User: The target is a phage head morphogenesis domain-containing protein from Pseudomonas.

Target sequence: MRIRKLQNDISDSARLGIPVKFMHLSALTPTSREHHVERHGELFSGQEMLDWWAEGDNRVRCRCACTPVLLDNQGRPMTPELMVKAKMDLKAFKAS

Starting nanobody: EVQLLESGGGEVQPGGSLRLSCAASGFTDPFDVLHWYRQAPGKQREWVSTIGLSGSTTYAESVKGRFTISRDNAKNTLYLQMSSLRAEDTAVYYCARTVLGRISNVVWGQGTLVTVKP

In silico complex, binder last:
């Protein structure tokens, strides 16, 4: 289900010609796998996200999501507040 | 609902300059992202430039250094300053709006024609 949204977003970004990367979002719960949690708030290309979800059992019972993030000419997020929120949520999760 | 209306198109000589405007009406989300696109006769619509609410900008390689996107949030207006115009810049120019995190629901303007004479 979430993989289909990613595939649609990749297609939409290519059709629109918008420079994007995708932010990985872990559910940040006690049952979340550590190597999924460590990706929370990190940016990946659409292909990198697809490849990672295809590796091993990364997709099995994964409650992770991703969201498109538009980039400026220097490759930085045009919406820095989203990145700050994700980092704060990760920090809060690790401190609990 | 957001509505977008472009203006400022016209005829210009090669090397000339032109400023396009796009008036937005309706509610503006603080995470609205505004774009310029263009479509030359017989070609597919092509992305030109994008500006975020905080002023961060990005440009297609074909226009980088010649075009400047800007927005005036008090006037709900998007601008495209075009300079060093070339024949290949001839197109109908469209403004567009997307919402952060959702790129499937694009709102398009009606378009304004820019013609660069040979």
């Amino acid at each position: 289900m979430r993989i289909r949204k990613l595939q649609n977003d990749i297609s939409d970004s290519a059709r629109l010609g918008i420079p994007v990367k995708f932010m990985h979002l872990s559910a940040l719960t006690p049952t979340s796998r550590e190597h999924h949690v460590e990706r929370h708030g990190e940016l990946f290309s659409g292909q990198e996200m697809l490849d990672w979800w295809a590796e091993g059992d990364n997709r099995v019972r994964c409650r992770c999501a991703c969201t498109p993030v538009l980039l400026d000419n220097q490759g930085r997020p045009m919406t820095p507040e989203l990145m700050v929120k994700a980092k704060m949520d990760l920090k809060a999760f690790k401190a609990s | 609902e957001v509505q977008l209306l472009e203006s400022g198109g016209g005829e210009v000589q090669p090397g000339g300059s032109l400023r396009l405007s796009c008036a937005a009406s309706g509610f503006t989300d603080p995470f609205d992202v505004l774009h310029w696109y263009r479509q030359a006769p017989g070609k597919q619509r092509e992305w030109v430039s994008t500006i975020g609410l905080s002023g961060s900008t990005t440009y297609a390689e074909s226009v980088k250094g010649r075009f400047t996107i800007s927005r005036d949030n008090a006037k709900n207006t998007l601008y495209l300053q075009m300079s060093s115009l070339r024949a290949e810049d001839t197109a109908v120019y469209y403004c567009a709006r997307t919402v952060l995190g959702r790129i499937s629901n694009v709102v398009w303007g009606q378009g304004t024609l820019v013609t660069v004479k040979p």

All structures and binding outcomes here are computed predictions, not measurements.

The first mutant changes T to L at positions 50 and 58, in the binder's CDR2. How does it fare?

Advisor: The starting design has no reliable placement on the target, so neither threonine has assignable contacts. The mutant is predicted to bind more weakly. Its placement is also uncertain, leaving the loss unexplained, and the starting design remains the template.

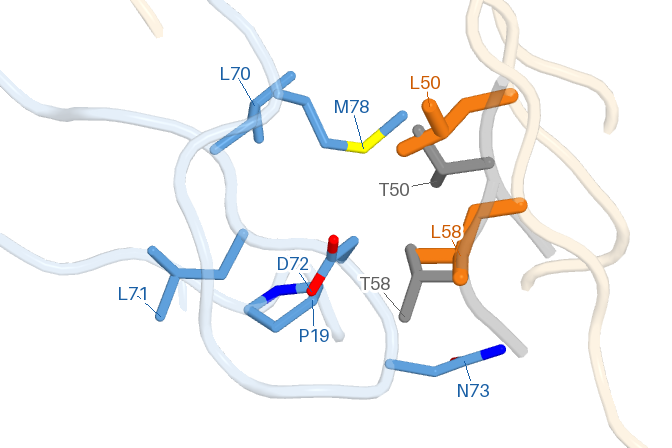
T to L at positions 50 and 58, with old side chains gray, new ones orange, and target residues including L70, D72 and M78 blue. Only one of the repeated predictions is pictured each time, with dashes for its possible hydrogen bonds; the text goes by what most predictions agree on, which may be fewer bonds.

User: What about F to H at position 31, in CDR1?

Advisor: F31 has no dependable partners in this template. The prediction is essentially unchanged, and the binder still lacks a clear pose. The substitution is not kept.

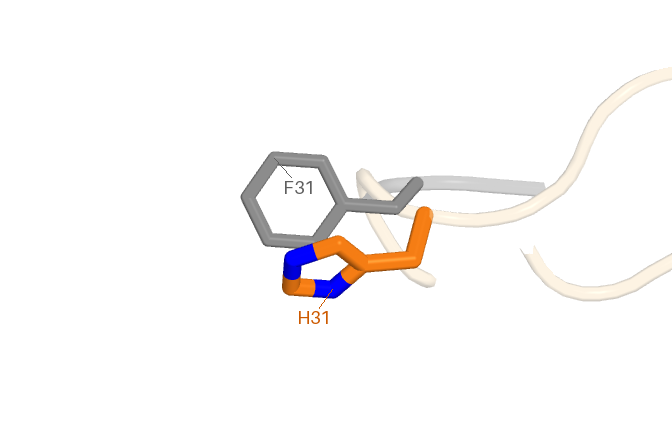
F to H at position 31, with the old binder laid onto the new pose and no target residue close enough to draw.

User: And S to F at position 54 with Y to T at position 59?

Advisor: Neither CDR2 residue has trustworthy contacts to start from. The mutant comes out about level in silico, again without a settled pose, so the template stays.

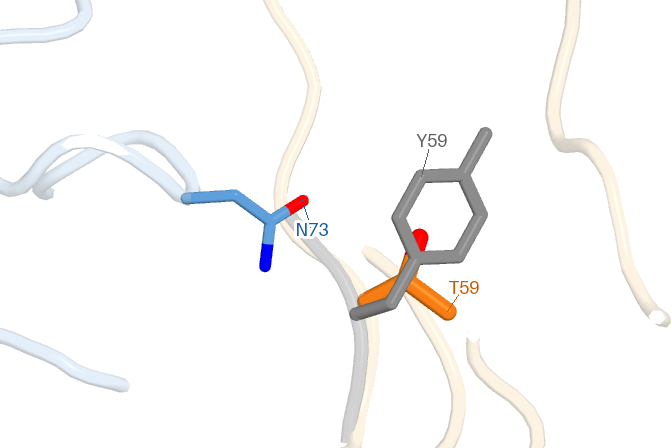
Y to T at position 59, shown with target N73.

User: What does V to H at position 33 do?

Advisor: V33, in CDR1, likewise has no defined partners. This mutant comes out ahead in the prediction and becomes the template. The binder now takes a credible pose, with H33 against target L70 and M78. The flat ring may cover these hydrophobic side chains better than the shorter valine.

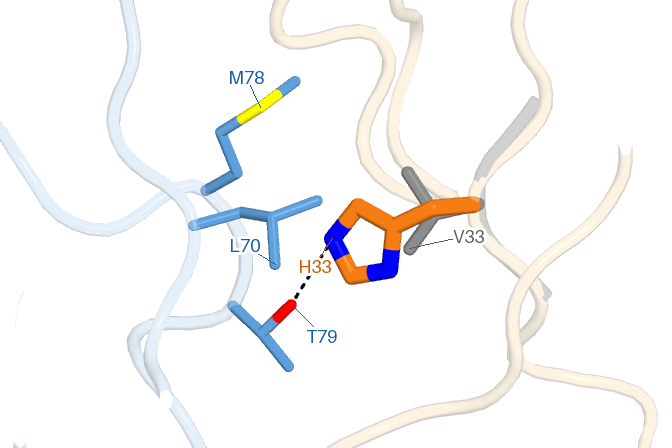
V to H at position 33, with target L70, M78 and T79.

User: How about S to R at position 56, in CDR2?

Advisor: S56 rests against target M78. The mutant is predicted to bind more tightly and is carried forward. R56 keeps that contact, adding a salt bridge to target D72 and a hydrogen bond to the backbone of target P77. Its reach and positive charge probably suit this loop. Elsewhere, binder T58 and G101 gain hydrogen bonds to target N73 and T67, respectively.

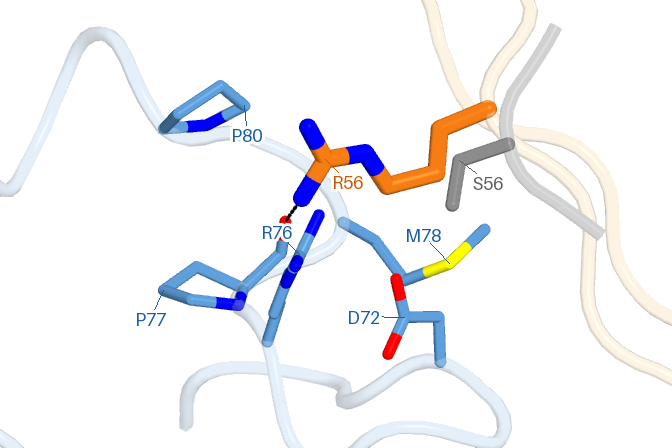
S to R at position 56, with target D72, R76, P77, M78 and P80.

User: What happens with T to N at position 50 and Y to S at position 59?

Advisor: In CDR2, T50 touches target M78, and the backbone of Y59 hydrogen-bonds to target N73. The mutant is expected to be a far weaker binder and is dropped. It no longer docks reliably. Asparagine may be too polar beside methionine, or the tyrosine may support the binder's shape, but the two effects cannot be separated.

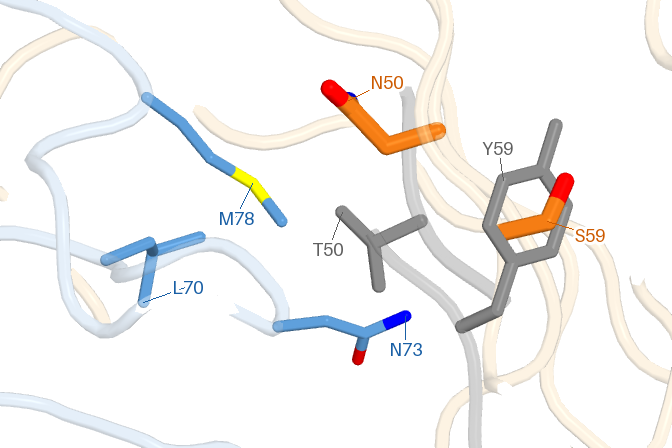
T to N at position 50 and Y to S at position 59, with target L70, N73 and M78.

User: And I to L at position 103, in CDR3?

Advisor: I103 lies against D9, D12 and S13 on a target helix and P68 on a target strand. Leucine outperforms it in silico and joins the template. L103 retains those partners and also reaches target L16, suggesting that branching farther from the backbone fits this surface better.

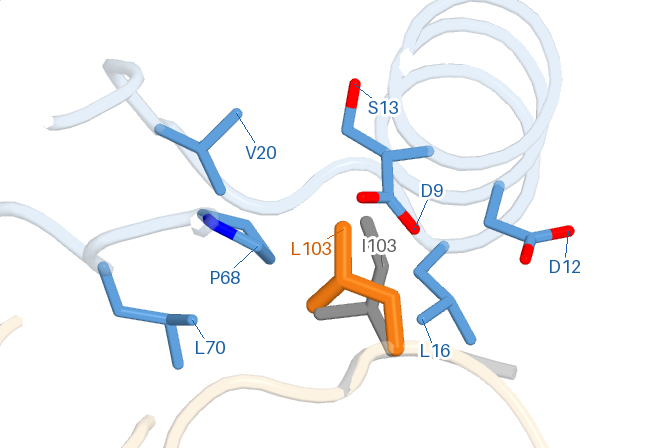
I to L at position 103, with target residues including D9, D12, S13, L16 and P68.

User: What about T to L at position 58 with L to W at position 100?

Advisor: Binder T58 touches target D72 and M78 and hydrogen-bonds to target N73, while L100 in CDR3 meets target T79 and L82. The mutant comes out behind in the prediction, so neither substitution stays. L58 contacts target P19, D72 and N73, and W100 contacts target M23, T67 and L82. Losing the hydroxyl and its hydrogen bonds at 58 is a plausible cost, though the bulky tryptophan could also contribute.

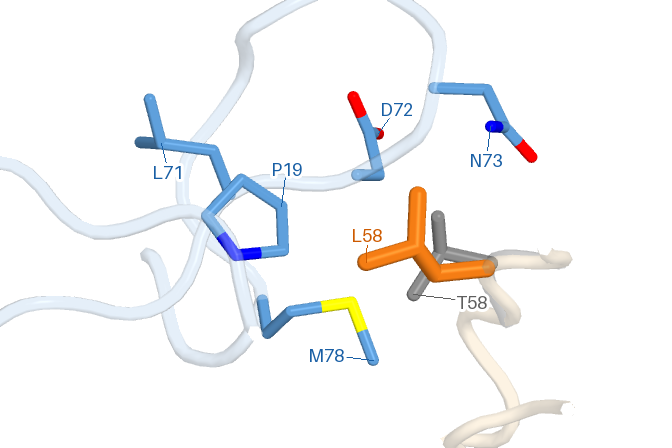
T to L at position 58, with target P19, L71, D72, N73 and M78.

User: How does T to Q at position 58 fare alongside V to M at position 106?

Advisor: T58 has the same partners as before, and V106 in CDR3 leans on target L16. This mutant is inferior by the score, and the template stands. M106 still touches L16. Q58 hydrogen-bonds to the backbone of target D72 but gives up the target M78 contact and the bonds to N73. Glutamine may be too long here, although its effect is not isolated.

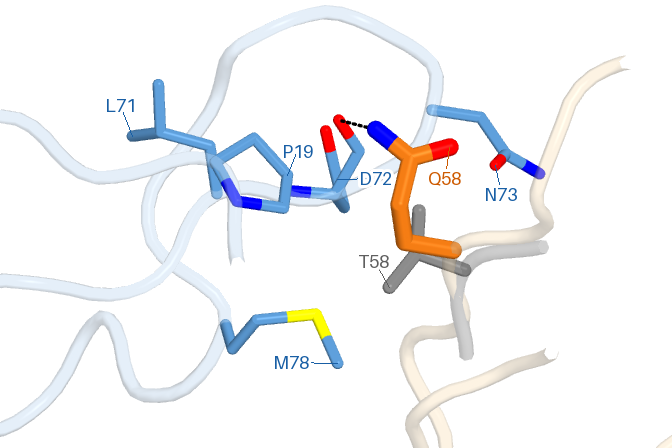
T to Q at position 58, with target residues including P19, D72, N73 and M78.

User: What does H to R at position 33 do?

Advisor: In the template, H33 sits against target L70 and hydrogen-bonds to target T79. The mutant is predicted to bind far more weakly, so histidine stays. R33 only grazes target M78 and T79, and the pose shifts. Binder Y37 loses its hold on target L16, and binder R56 loses its salt bridge. The long, charged side chain probably cannot fit where the ring does.

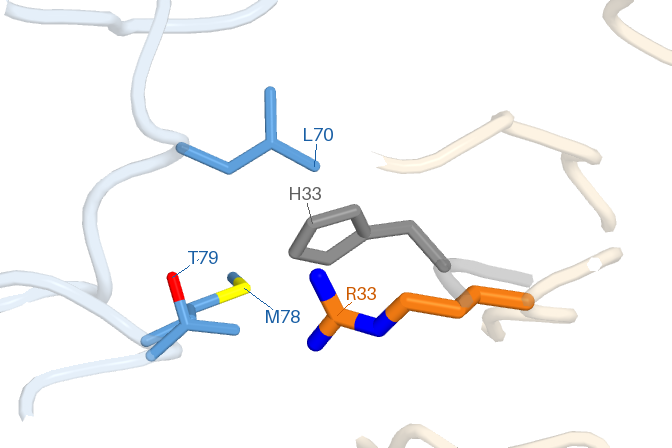
H to R at position 33, with target L70, M78 and T79.

User: And R to Y at position 56?

Advisor: R56 touches target D72, R76 and M78, pairing with D72 and bonding to the P77 backbone despite the like charge of R76. Tyrosine underperforms in silico and is discarded. Y56 lies against target M78 and P80 with neither polar link, a loss that apparently outweighs any relief from repulsion.

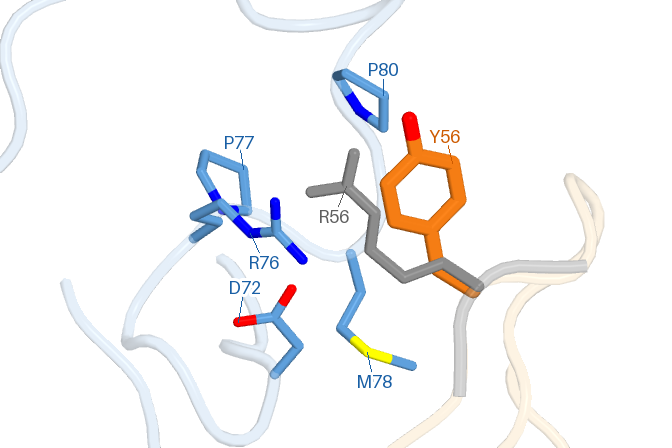
R to Y at position 56, with target D72, R76, P77, M78 and P80.

User: What about G to S at position 52 with T to S at position 58?

Advisor: G52, in CDR2, only brushes target M78, while T58 engages target D72, N73 and M78. The mutant is expected to be a stronger binder and becomes the template. S52 nestles against M78 and hydrogen-bonds to its backbone. S58 keeps the D72 and M78 contacts without the bonds to N73. Binder H33 and R56 also lose hydrogen bonds. The new grip on M78 may compensate, but neither substitution can be credited alone.

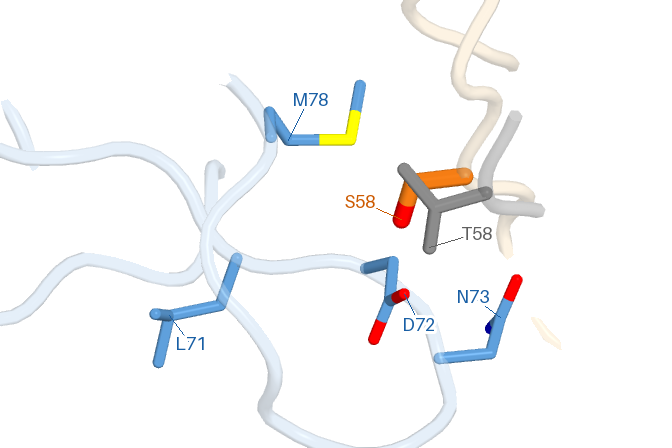
T to S at position 58, with target L71, D72, N73 and M78.

User: How about L to S at position 53, in CDR2?

Advisor: L53 makes no consistent contact with the target. Predicted binding stays about the same, and the template is unchanged. Serine finds no lasting partner either, which likely explains the indifference.

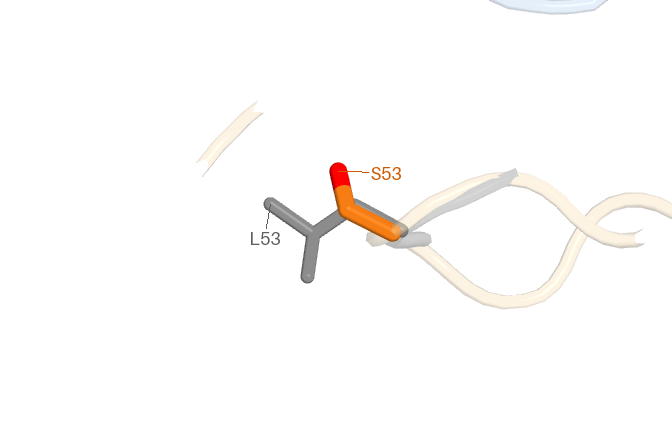
L to S at position 53, with no target residue close enough to draw.

User: And T to P at position 28, in CDR1?

Advisor: T28 has no regular target partner. The mutant roughly ties in the prediction and is not adopted. P28 also stays off the interface, and although binder S58 loses contact with target M78, there is no evident cost.

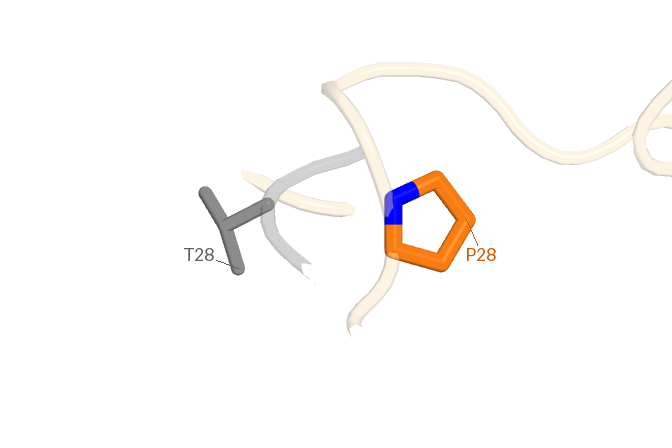
T to P at position 28, with the old binder laid onto the new pose and no target residue within drawing range.

User: What does S to D at position 58 do?

Advisor: S58 touches target D72 and M78. The mutant is predicted to bind more weakly, so serine stays. D58 keeps both contacts and adds a hydrogen bond to the backbone of target N73, while binder W47 loses target P19. Placing a negative charge beside D72 probably costs more than the new bond returns.

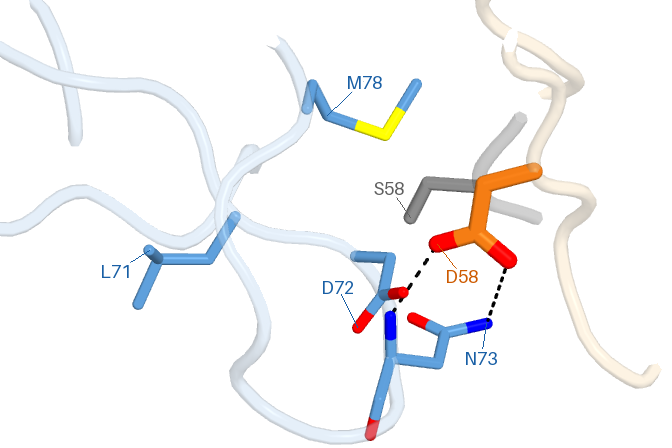
S to D at position 58, with target L71, D72, N73 and M78.

User: What about V to N at position 99 with G to A at position 101?

Advisor: In CDR3, V99 has no persistent target contact, and the G101 backbone hydrogen-bonds to target T67. The mutant is superior by the score, and both substitutions are kept. N99 has no steady partner, and A101 loses the bond and only skims target K5. Binder F31 gains target L82, while binder L100 trades L82 for target P68. These contacts do not clearly explain the gain, though alanine might stiffen the loop.

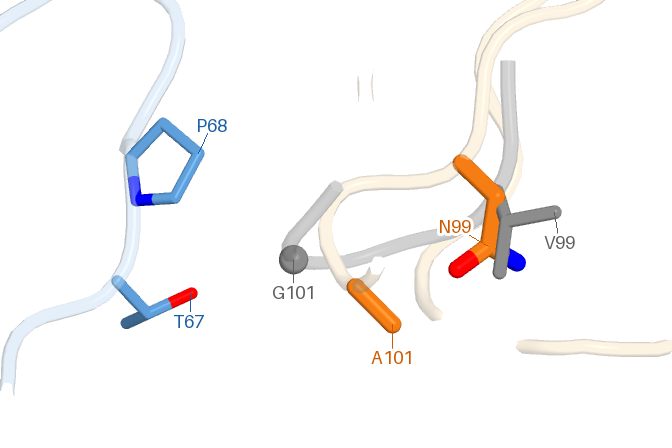
V to N at position 99 and G to A at position 101, with target T67 and P68.

User: Which design is best overall, and what does this target want from a binder?

Advisor: That last mutant is best, with a confidently modelled interface, and it is predicted to bind far more tightly than the start. It carries H33, S52, R56, S58, N99, A101 and L103.

Final sequence: EVQLLESGGGEVQPGGSLRLSCAASGFTDPFDHLHWYRQAPGKQREWVSTISLSGRTSYAESVKGRFTISRDNAKNTLYLQMSSLRAEDTAVYYCARTNLARLSNVVWGQGTLVTVKP

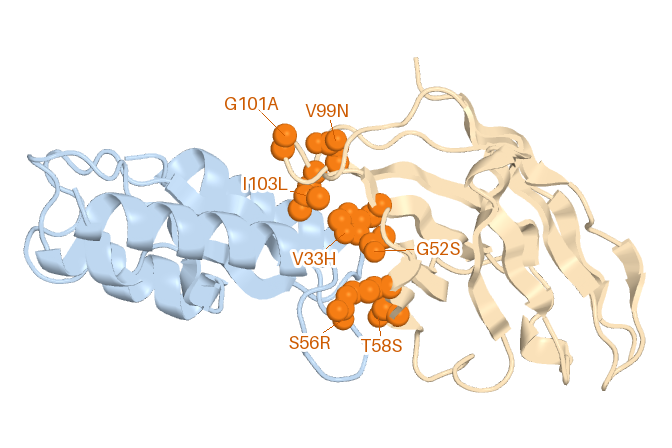
The whole final complex, with the target pale blue, the binder pale orange and side chains that differ from the start as orange spheres.

The predictions favor surrounding target M78 with binder T50, S52, R56 and S58, and setting a compact histidine at 33 against target L70. Small hydroxyl side chains suit 50, 52 and 58. Arginine is preferred at 56, although in the final model it rests on target M78 and P80 without the earlier salt bridge.

Along the target helix, they favor leucine at 103, while binder Y37 and V106 cover target L16 and framework W47 covers target I18 and P19. Binder F31 and L100 add hydrophobic contacts, and the backbones of binder Y59 and S104 bond to target N73 and D12, respectively.

The predictions disfavor arginine at 33, tyrosine at 56 and aspartate at 58. Larger residues at 58 and replacements for T50 also look unfavorable, though that evidence comes only from paired substitutions.